Client: The target is mitochondrial inner membrane protease subunit 2 from Pneumocystis: MPRISFIGALVRQTGLFIAWLPVLVFVNDHFVSVGMVEGQSMQPTLNPHVNGLWNDWVLLWRWGLHRRDGTLAIERGQVVMVRSPVEPEAYLAKRVIAVEGDVVQTRSRASVRVKIPKGYIWIEGDEGFRSCDSNTYGAIPTALVEAEITHIIWPWWRIGRVKQGSGRHVRVCPGTVEDLSVSRFRS

The starting nanobody, numbered sequentially along its chain, is: QVQLVESGGGLVQAGGSLRLSCAASGFTDELIAMYWYRQAPGKEREWVAAIIVDTGFTRYADSVKGRFTISRDNAKNTVYLQMNSLKPEDTAVYYCNVLLVDEYGRLSDYWGQGTQVTVSA

Predicted structure:
């Protein structure tokens, strides 16, 4: 004969699980979450296969993204999730190519030079011809950055850290003297 | 204070055209983008078109591509939506939305009151 204590334990465990849901929601919103990357703009870094049988699942790091002075704690070469400036409520996975003060030579046929304004970043997809990015809509405000994409967590054969860039790019002239001018003998 | 005034709505027969306008004023923050949304009766509000202020880049929802054109007056903070080849399913309240960024990098958006567009069969 099953004990009534088994039923009571089940109700208690279910209630404890439900009581933790607000904590999980808070962590998901402010610290770290998971997401699925769709599309091909970050090939080969993310979704390297075109067959559509799977998409990479990634770790979205949200903690410490904006410093206390309001500046973004994201460096050149890092992969981020951003809110799209042209399709509201869409989110994009892109690489930060340039930051405030940098000068970027665009990929466009005109090949113009753009200085990144204060509070802005320049983002590009790793797959250049499939990417709708700053080459099309310009530099974006740093406030549109929602998370850093740090790791691939699924599928199991792809688990690992997302390849971050070197922080140097042939089309980018770093603008800050304090951080980069002393070491600037390439690009 | 931020004010958005939409105008240009009305009643038109299917296949006709309307031009909506939205004048934005009362802000000192940097204007990033201007948007048009619409909400049909009993449906959720949906995005229609966007224009990026700095570059003039435009983008449209699939349902309106080739029929609608968004544009901006460079000297004024006024956005236009030229709606051609209107269909009865375009009947909705059209809203203007602007995206601003302050000196601290914080985003804010503001919405207009909306203008009714009705397309009769």
């Amino acid at each position: 004969m099953p004990r009534i204590s088994f039923i009571g334990a089940l109700v208690r465990q279910t209630g404890l699980f439900i009581a933790w849901l607000p904590v999980l929601v808070f962590v998901n919103d402010h610290f770290v979450s998971v997401g699925m990357v769709e599309g091909q703009s970050m090939q080969p870094t993310l979704n390297p296969h075109v067959n559509g049988l799977w998409n990479d699942w990634v770790l979205l790091w949200r903690w410490g993204l904006h410093r206390r002075d309001g500046t973004l704690a994201i460096e050149r070469g890092q992969v981020v999730m951003v809110r799209s400036p042209v399709e509201p409520e869409a989110y994009l996975a892109k690489r930060v190519i340039a930051v405030e003060g940098d000068v970027v030579q665009t990929r466009s046929r005109a090949s113009v030079r753009v200085k990144i304004p204060k509070g802005y970043i320049w983002i590009e997809g790793d797959e250049g011809f499939r990417s709708c990015d700053s080459n099309t809509y310009g530099a974006i405000p740093t406030a549109l950055v929602e998370a850093e994409i740090t790791h691939i967590i699924w599928p199991w054969w792809r688990i690992g850290r997302v390849k971050q860039g070197s922080g140097r790019h042939v089309r980018v002239c770093p603008g800050t003297v304090e951080d980069l001018s002393v070491s600037r003998f390439r690009s | 204070q931020v004010q958005l005034v939409e105008s240009g709505g009305g009643l038109v027969q299917a296949g006709g055209s309307l031009r909506l306008s939205c004048a934005a004023s009362g802000f000192t923050d940097e204007l990033i983008a201007m948007y048009w949304y619409r909400q049909a009766p009993g449906k959720e509000r949906e995005w229609v078109a966007a224009i990026i202020v700095d570059t003039g880049f435009t983008r449209y929802a699939d349902s309106v591509k080739g029929r609608f054109t968004i544009s901006r007056d460079n000297a004024k903070n006024t956005v236009y939506l030229q709606m051609n080849s209107l269909k009865p399913e375009d009947t909705a309240v059209y809203y203007c939305n602007v995206l601003l960024v302050d000196e601290y990098g914080r985003l804010s958006d503001y919405w207009g009151q909306g203008t009714q567009v009705t397309v009769s069969a």

Consultant: All the structures and binding effects discussed here are computed predictions rather than measurements.

Client: What does Tyr35Leu + Tyr104Thr do to the nanobody?

Consultant: The pair is predicted to be very harmful, leaving no reliable binding position. Tyr35, in CDR1, hydrogen-bonds to the backbone of target Pro85 and rests against Pro88, while Tyr104, in CDR3, only grazes target Gly70. Leucine cannot make that side-chain bond, so position 35 is the likelier cause, though neither change is isolated.

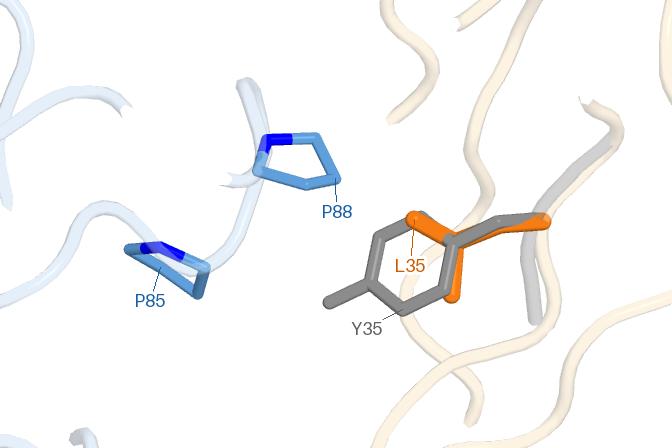
Tyr35Leu is overlaid on the baseline pose near target Pro85 and Pro88, with the old side chain gray, the new one orange and target residues blue. In every panel, a dashed line is a polar contact in that particular model; some don't hold up in repeat predictions, and the text doesn't count them.

Client: What about Ile52Trp?

Consultant: It is predicted to be very harmful. Ile52, in CDR2, fits against target Pro85 and Val86, but the tryptophan mutant has no convincing placement. The rigid double ring is probably too bulky here.

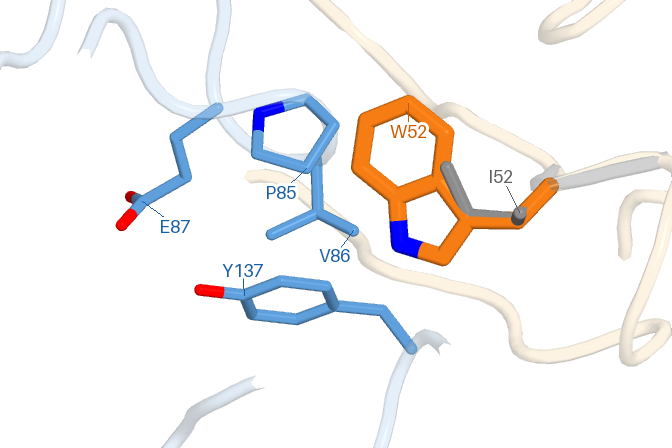
Ile52Trp is overlaid on the baseline pose near target Pro85, Val86, Glu87 and Tyr137.

Client: And Leu107Gly?

Consultant: This change is also predicted to be severely harmful. Leu107, in CDR3, covers target Pro141, Ala143 and Leu144. Glycine removes the side chain and may loosen the loop, either of which could explain why the model finds no dependable complex.

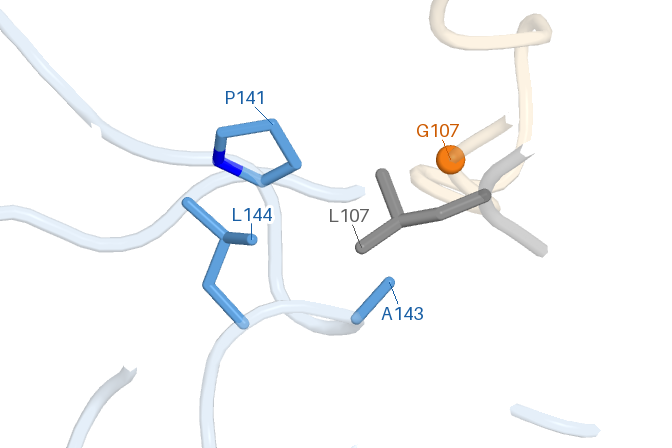
Leu107Gly is shown with target Pro141, Ala143 and Leu144.

Client: How does Phe57Met + Arg106His fare?

Consultant: Together they are predicted to be highly harmful, and the binding arrangement becomes uncertain. Phe57, in CDR2, lies against target Val86 and Thr136, whereas Arg106, in CDR3, just brushes target Ala143. Trading a flat ring for a flexible chain may cost packing, but the histidine could contribute too.

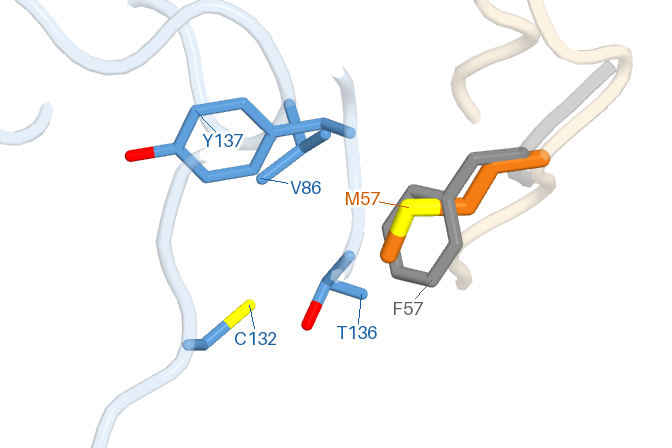
Phe57Met is shown with target Val86, Cys132, Thr136 and Tyr137.

Client: What happens with Ala33Lys + Gly105Gln?

Consultant: The combination is predicted to be very harmful, with no trustworthy docking. Ala33, in CDR1, lightly touches target Pro85, and Gly105, in CDR3, lightly touches target Ala143. Longer side chains might crowd either spot, and lysine brings a charge near nonpolar surface.

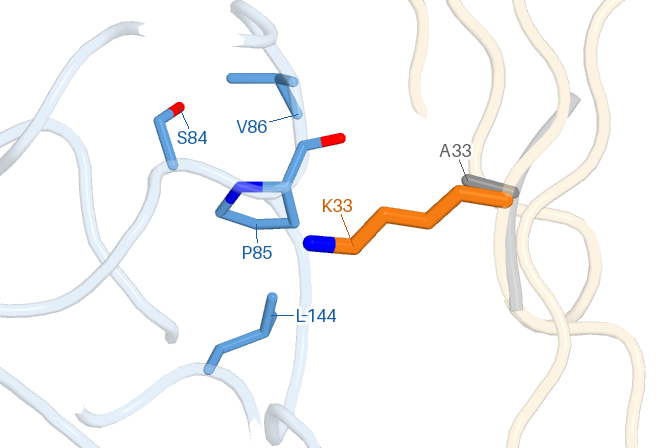
Ala33Lys is overlaid on the baseline pose near target Ser84, Pro85, Val86 and Leu144.

Client: And Ala33Tyr + Tyr35Pro?

Consultant: Again the mutant is predicted to be very harmful and has no settled position. A large ring replaces the methyl group beside target Pro85, while proline removes the hydroxyl that bonds to that residue's backbone. Crowding and the missing bond are both plausible causes.

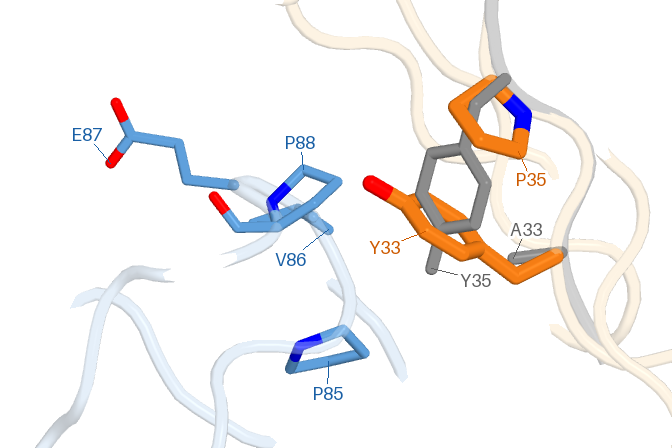
Ala33Tyr + Tyr35Pro is overlaid on the baseline pose near target Pro85, Val86, Glu87 and Pro88.

Client: What does Arg59Lys do?

Consultant: It is predicted to be harmless, but the baseline stays as it is. Arg59, in CDR2, leans on target Glu87 and forms a salt bridge with it. Lysine keeps the bridge and leans on target Val86 instead, suggesting that either long, positive side chain serves.

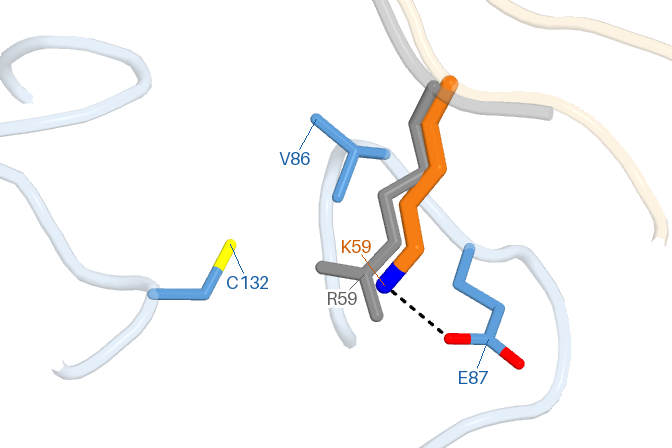
Arg59Lys is shown with target Val86, Glu87 and Cys132.

Client: What about Phe57Gln?

Consultant: On its own, this change is predicted to be very harmful. Without the ring against target Val86 and Thr136, no credible complex emerges. Taken with the methionine mutant, this suggests that the patch favors a broad aromatic face.

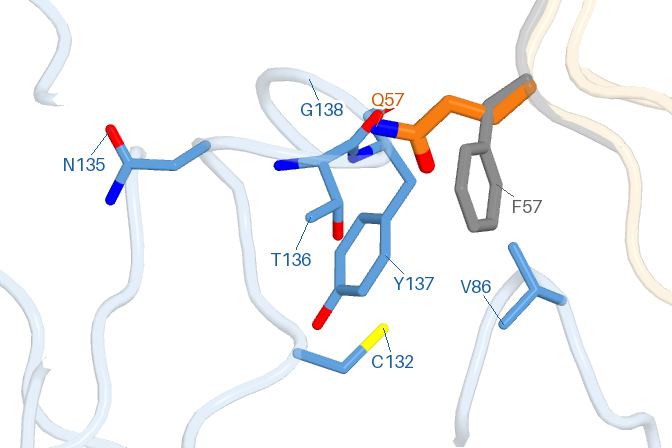
Phe57Gln is overlaid on the baseline pose near target Val86, Cys132, Asn135, Thr136, Tyr137 and Gly138.

Client: How about Leu107Gln?

Consultant: Glutamine is predicted to be harmless here, and the baseline keeps leucine. Gln107 gives up target Pro141 but still covers Ala143 and Leu144, and it hydrogen-bonds to target Arg83, Glu146 and the Ala143 backbone. The nanobody's Val101 also gains contact with target Ala143. Unlike glycine, glutamine fills the space, and its polar bonds may offset the lost packing.

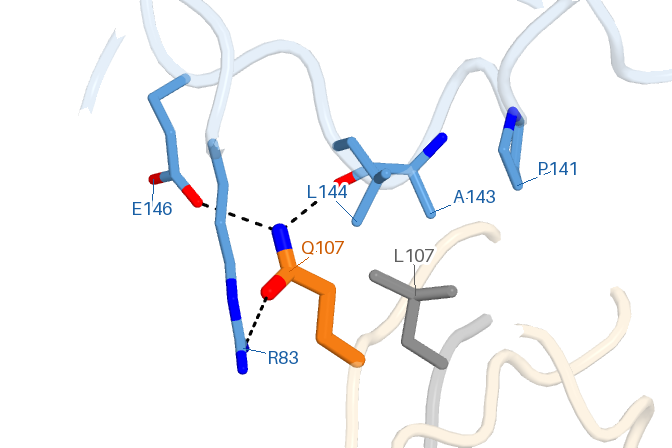
Leu107Gln is shown with target Arg83, Pro141, Ala143, Leu144 and Glu146.

Client: And Tyr35Pro + Gly105Ile?

Consultant: This pairing is predicted to be plainly harmful. Pro35 still meets target Pro88 but loses the bond to Pro85, while Ile105 reaches target Gly119. The nanobody's framework Trp47 also loses target Pro88, and its Leu107 loses target Pro141. A modelled complex survives, so Pro35 alone may not explain the larger loss seen alongside Tyr33.

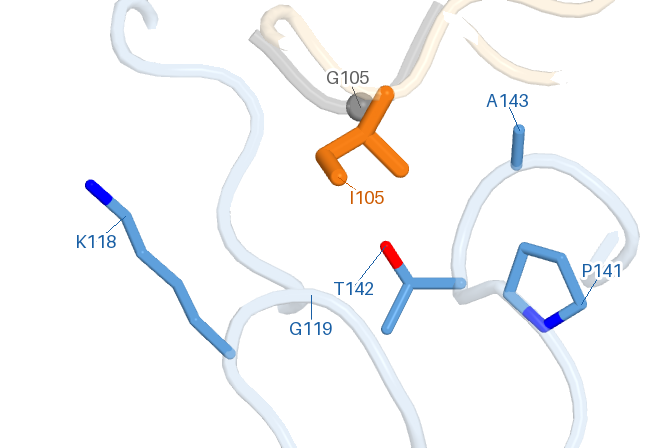
Gly105Ile is shown with target Lys118, Gly119, Pro141, Thr142 and Ala143.

Client: What comes of Glu30Phe + Ile52Thr?

Consultant: These changes are predicted to be harmless together, and neither is kept. Glu30, in CDR1, hydrogen-bonds to target Tyr120, whereas phenylalanine makes no lasting contact. Thr52 trades target Pro85 and Val86 for Tyr137. Both original interactions seem replaceable or dispensable, though opposing effects could cancel.

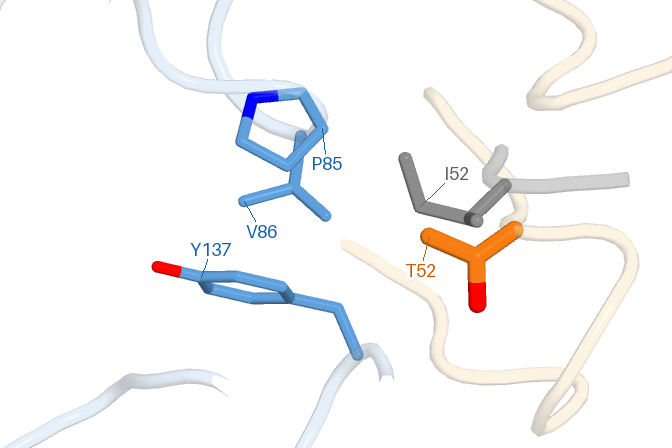
Ile52Thr is shown with target Pro85, Val86 and Tyr137.

Client: What about Glu30Thr + Asp109Ser?

Consultant: The pair is predicted to be helpful and becomes the new baseline. Thr30 only skims target Tyr120, giving up the hydrogen bond, and position 109, in CDR3, has no steady contact before or after. The contacts don't explain the gain. Removing two negative charges might matter, but neither change can take the credit alone.

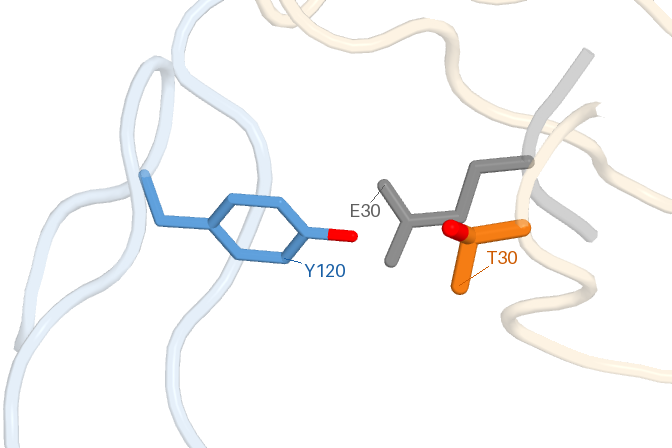
Glu30Thr is shown with target Tyr120.

Client: From there, what does Thr30Ile do?

Consultant: It is predicted to be harmless, and threonine stays. Both branched side chains merely graze target Tyr120, so the threonine hydroxyl appears unimportant.

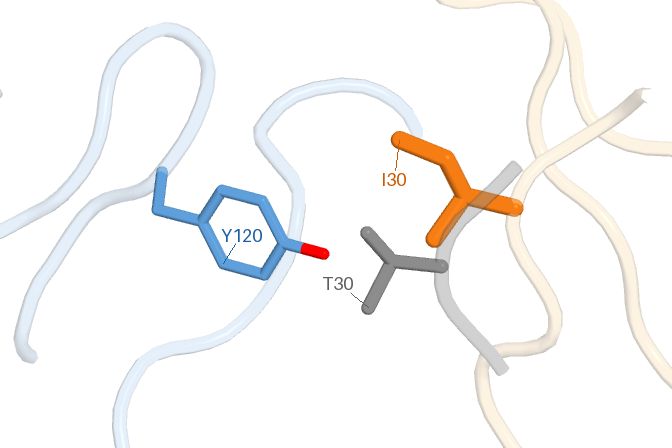
Thr30Ile is shown with target Tyr120.

Client: And Ile52Met + Glu103Asp?

Consultant: This mutant is likewise predicted to be harmless, leaving the baseline unchanged. Met52 keeps target Pro85 and Val86 and adds Tyr137, perhaps flexing to fit where tryptophan cannot. At position 103, in CDR3, either acid makes only slight contact with target Lys118.

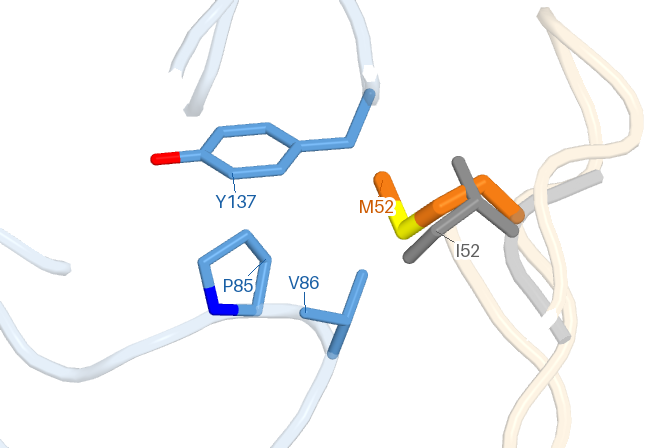
Ile52Met is shown with target Pro85, Val86 and Tyr137.

Client: How does Ile32Phe fare?

Consultant: Phenylalanine is predicted to be helpful, and it joins the baseline. Ile32, in CDR1, rests on target Pro141 in the preceding baseline, while Phe32 spans target Pro85, Tyr120, Ile140 and Pro141. The nanobody's Gly105 also gains a backbone-to-backbone hydrogen bond with target Ala143. The ring probably fills this largely nonpolar patch more completely.

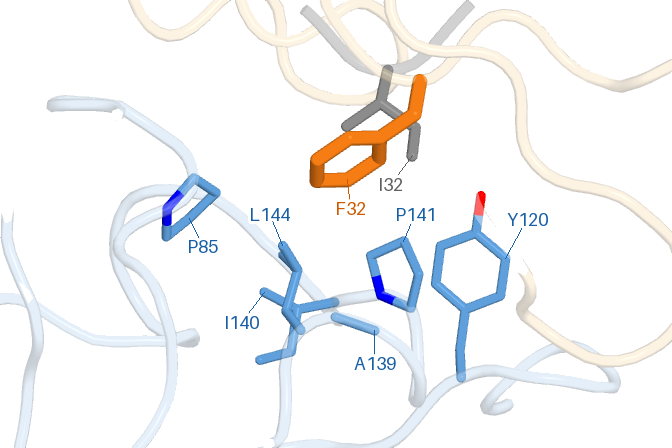
Ile32Phe is shown with target Pro85, Tyr120, Ala139, Ile140, Pro141 and Leu144.

Client: What about Thr30Tyr?

Consultant: The change is predicted to be harmless and is not carried forward. Despite its size, tyrosine only brushes target Tyr120, as threonine does, suggesting that position 30 lies at the rim of the interface.

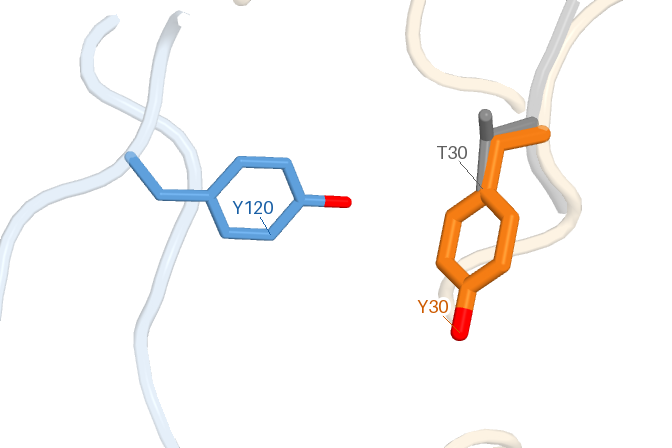
Thr30Tyr is shown with target Tyr120.

Client: Which design comes out best overall?

Consultant: The one carrying Glu30Thr + Ile32Phe + Asp109Ser, which has a confidently modelled interface and is predicted to be far better than the start: QVQLVESGGGLVQAGGSLRLSCAASGFTDTLFAMYWYRQAPGKEREWVAAIIVDTGFTRYADSVKGRFTISRDNAKNTVYLQMNSLKPEDTAVYYCNVLLVDEYGRLSSYWGQGTQVTVSA

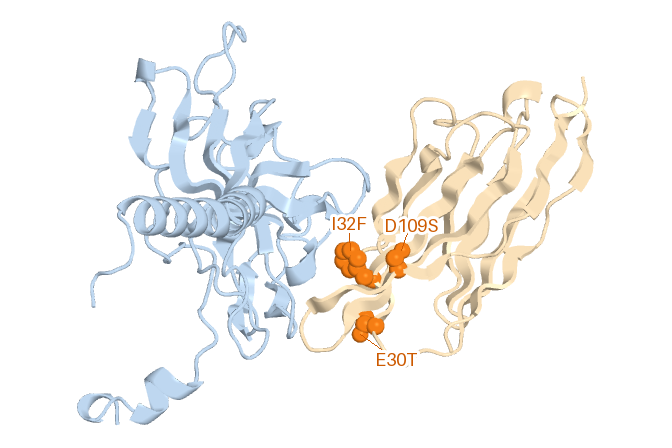
The final complex shows the target in pale blue and the nanobody in pale orange, with side chains that differ from the start as orange spheres.

Client: What does this target want from a binder?

Consultant: The predictions favor nonpolar coverage of the target's Pro85 to Pro88 loop and its surface around Tyr137 and Pro141, supported by a few polar bonds. On the nanobody, that means aromatic rings at 32 and 57, Tyr35 bonding to the target's Pro85 backbone, and a positive side chain at 59 facing target Glu87. Position 52 suits a moderate size, and 107 suits leucine or a glutamine with bonding partners. The nanobody's Trp47, Ala50, Thr55 and Val101 also contact the target, but no mutant tests them. Position 30 is permissive, and neutral residues at 30 and 109 are favored as a pair.

The predictions argue against tryptophan at 52, glycine at 107 and losing the ring at 57. Replacing Tyr35 or enlarging Ala33 or Gly105 also looks risky, though that evidence comes only from paired changes.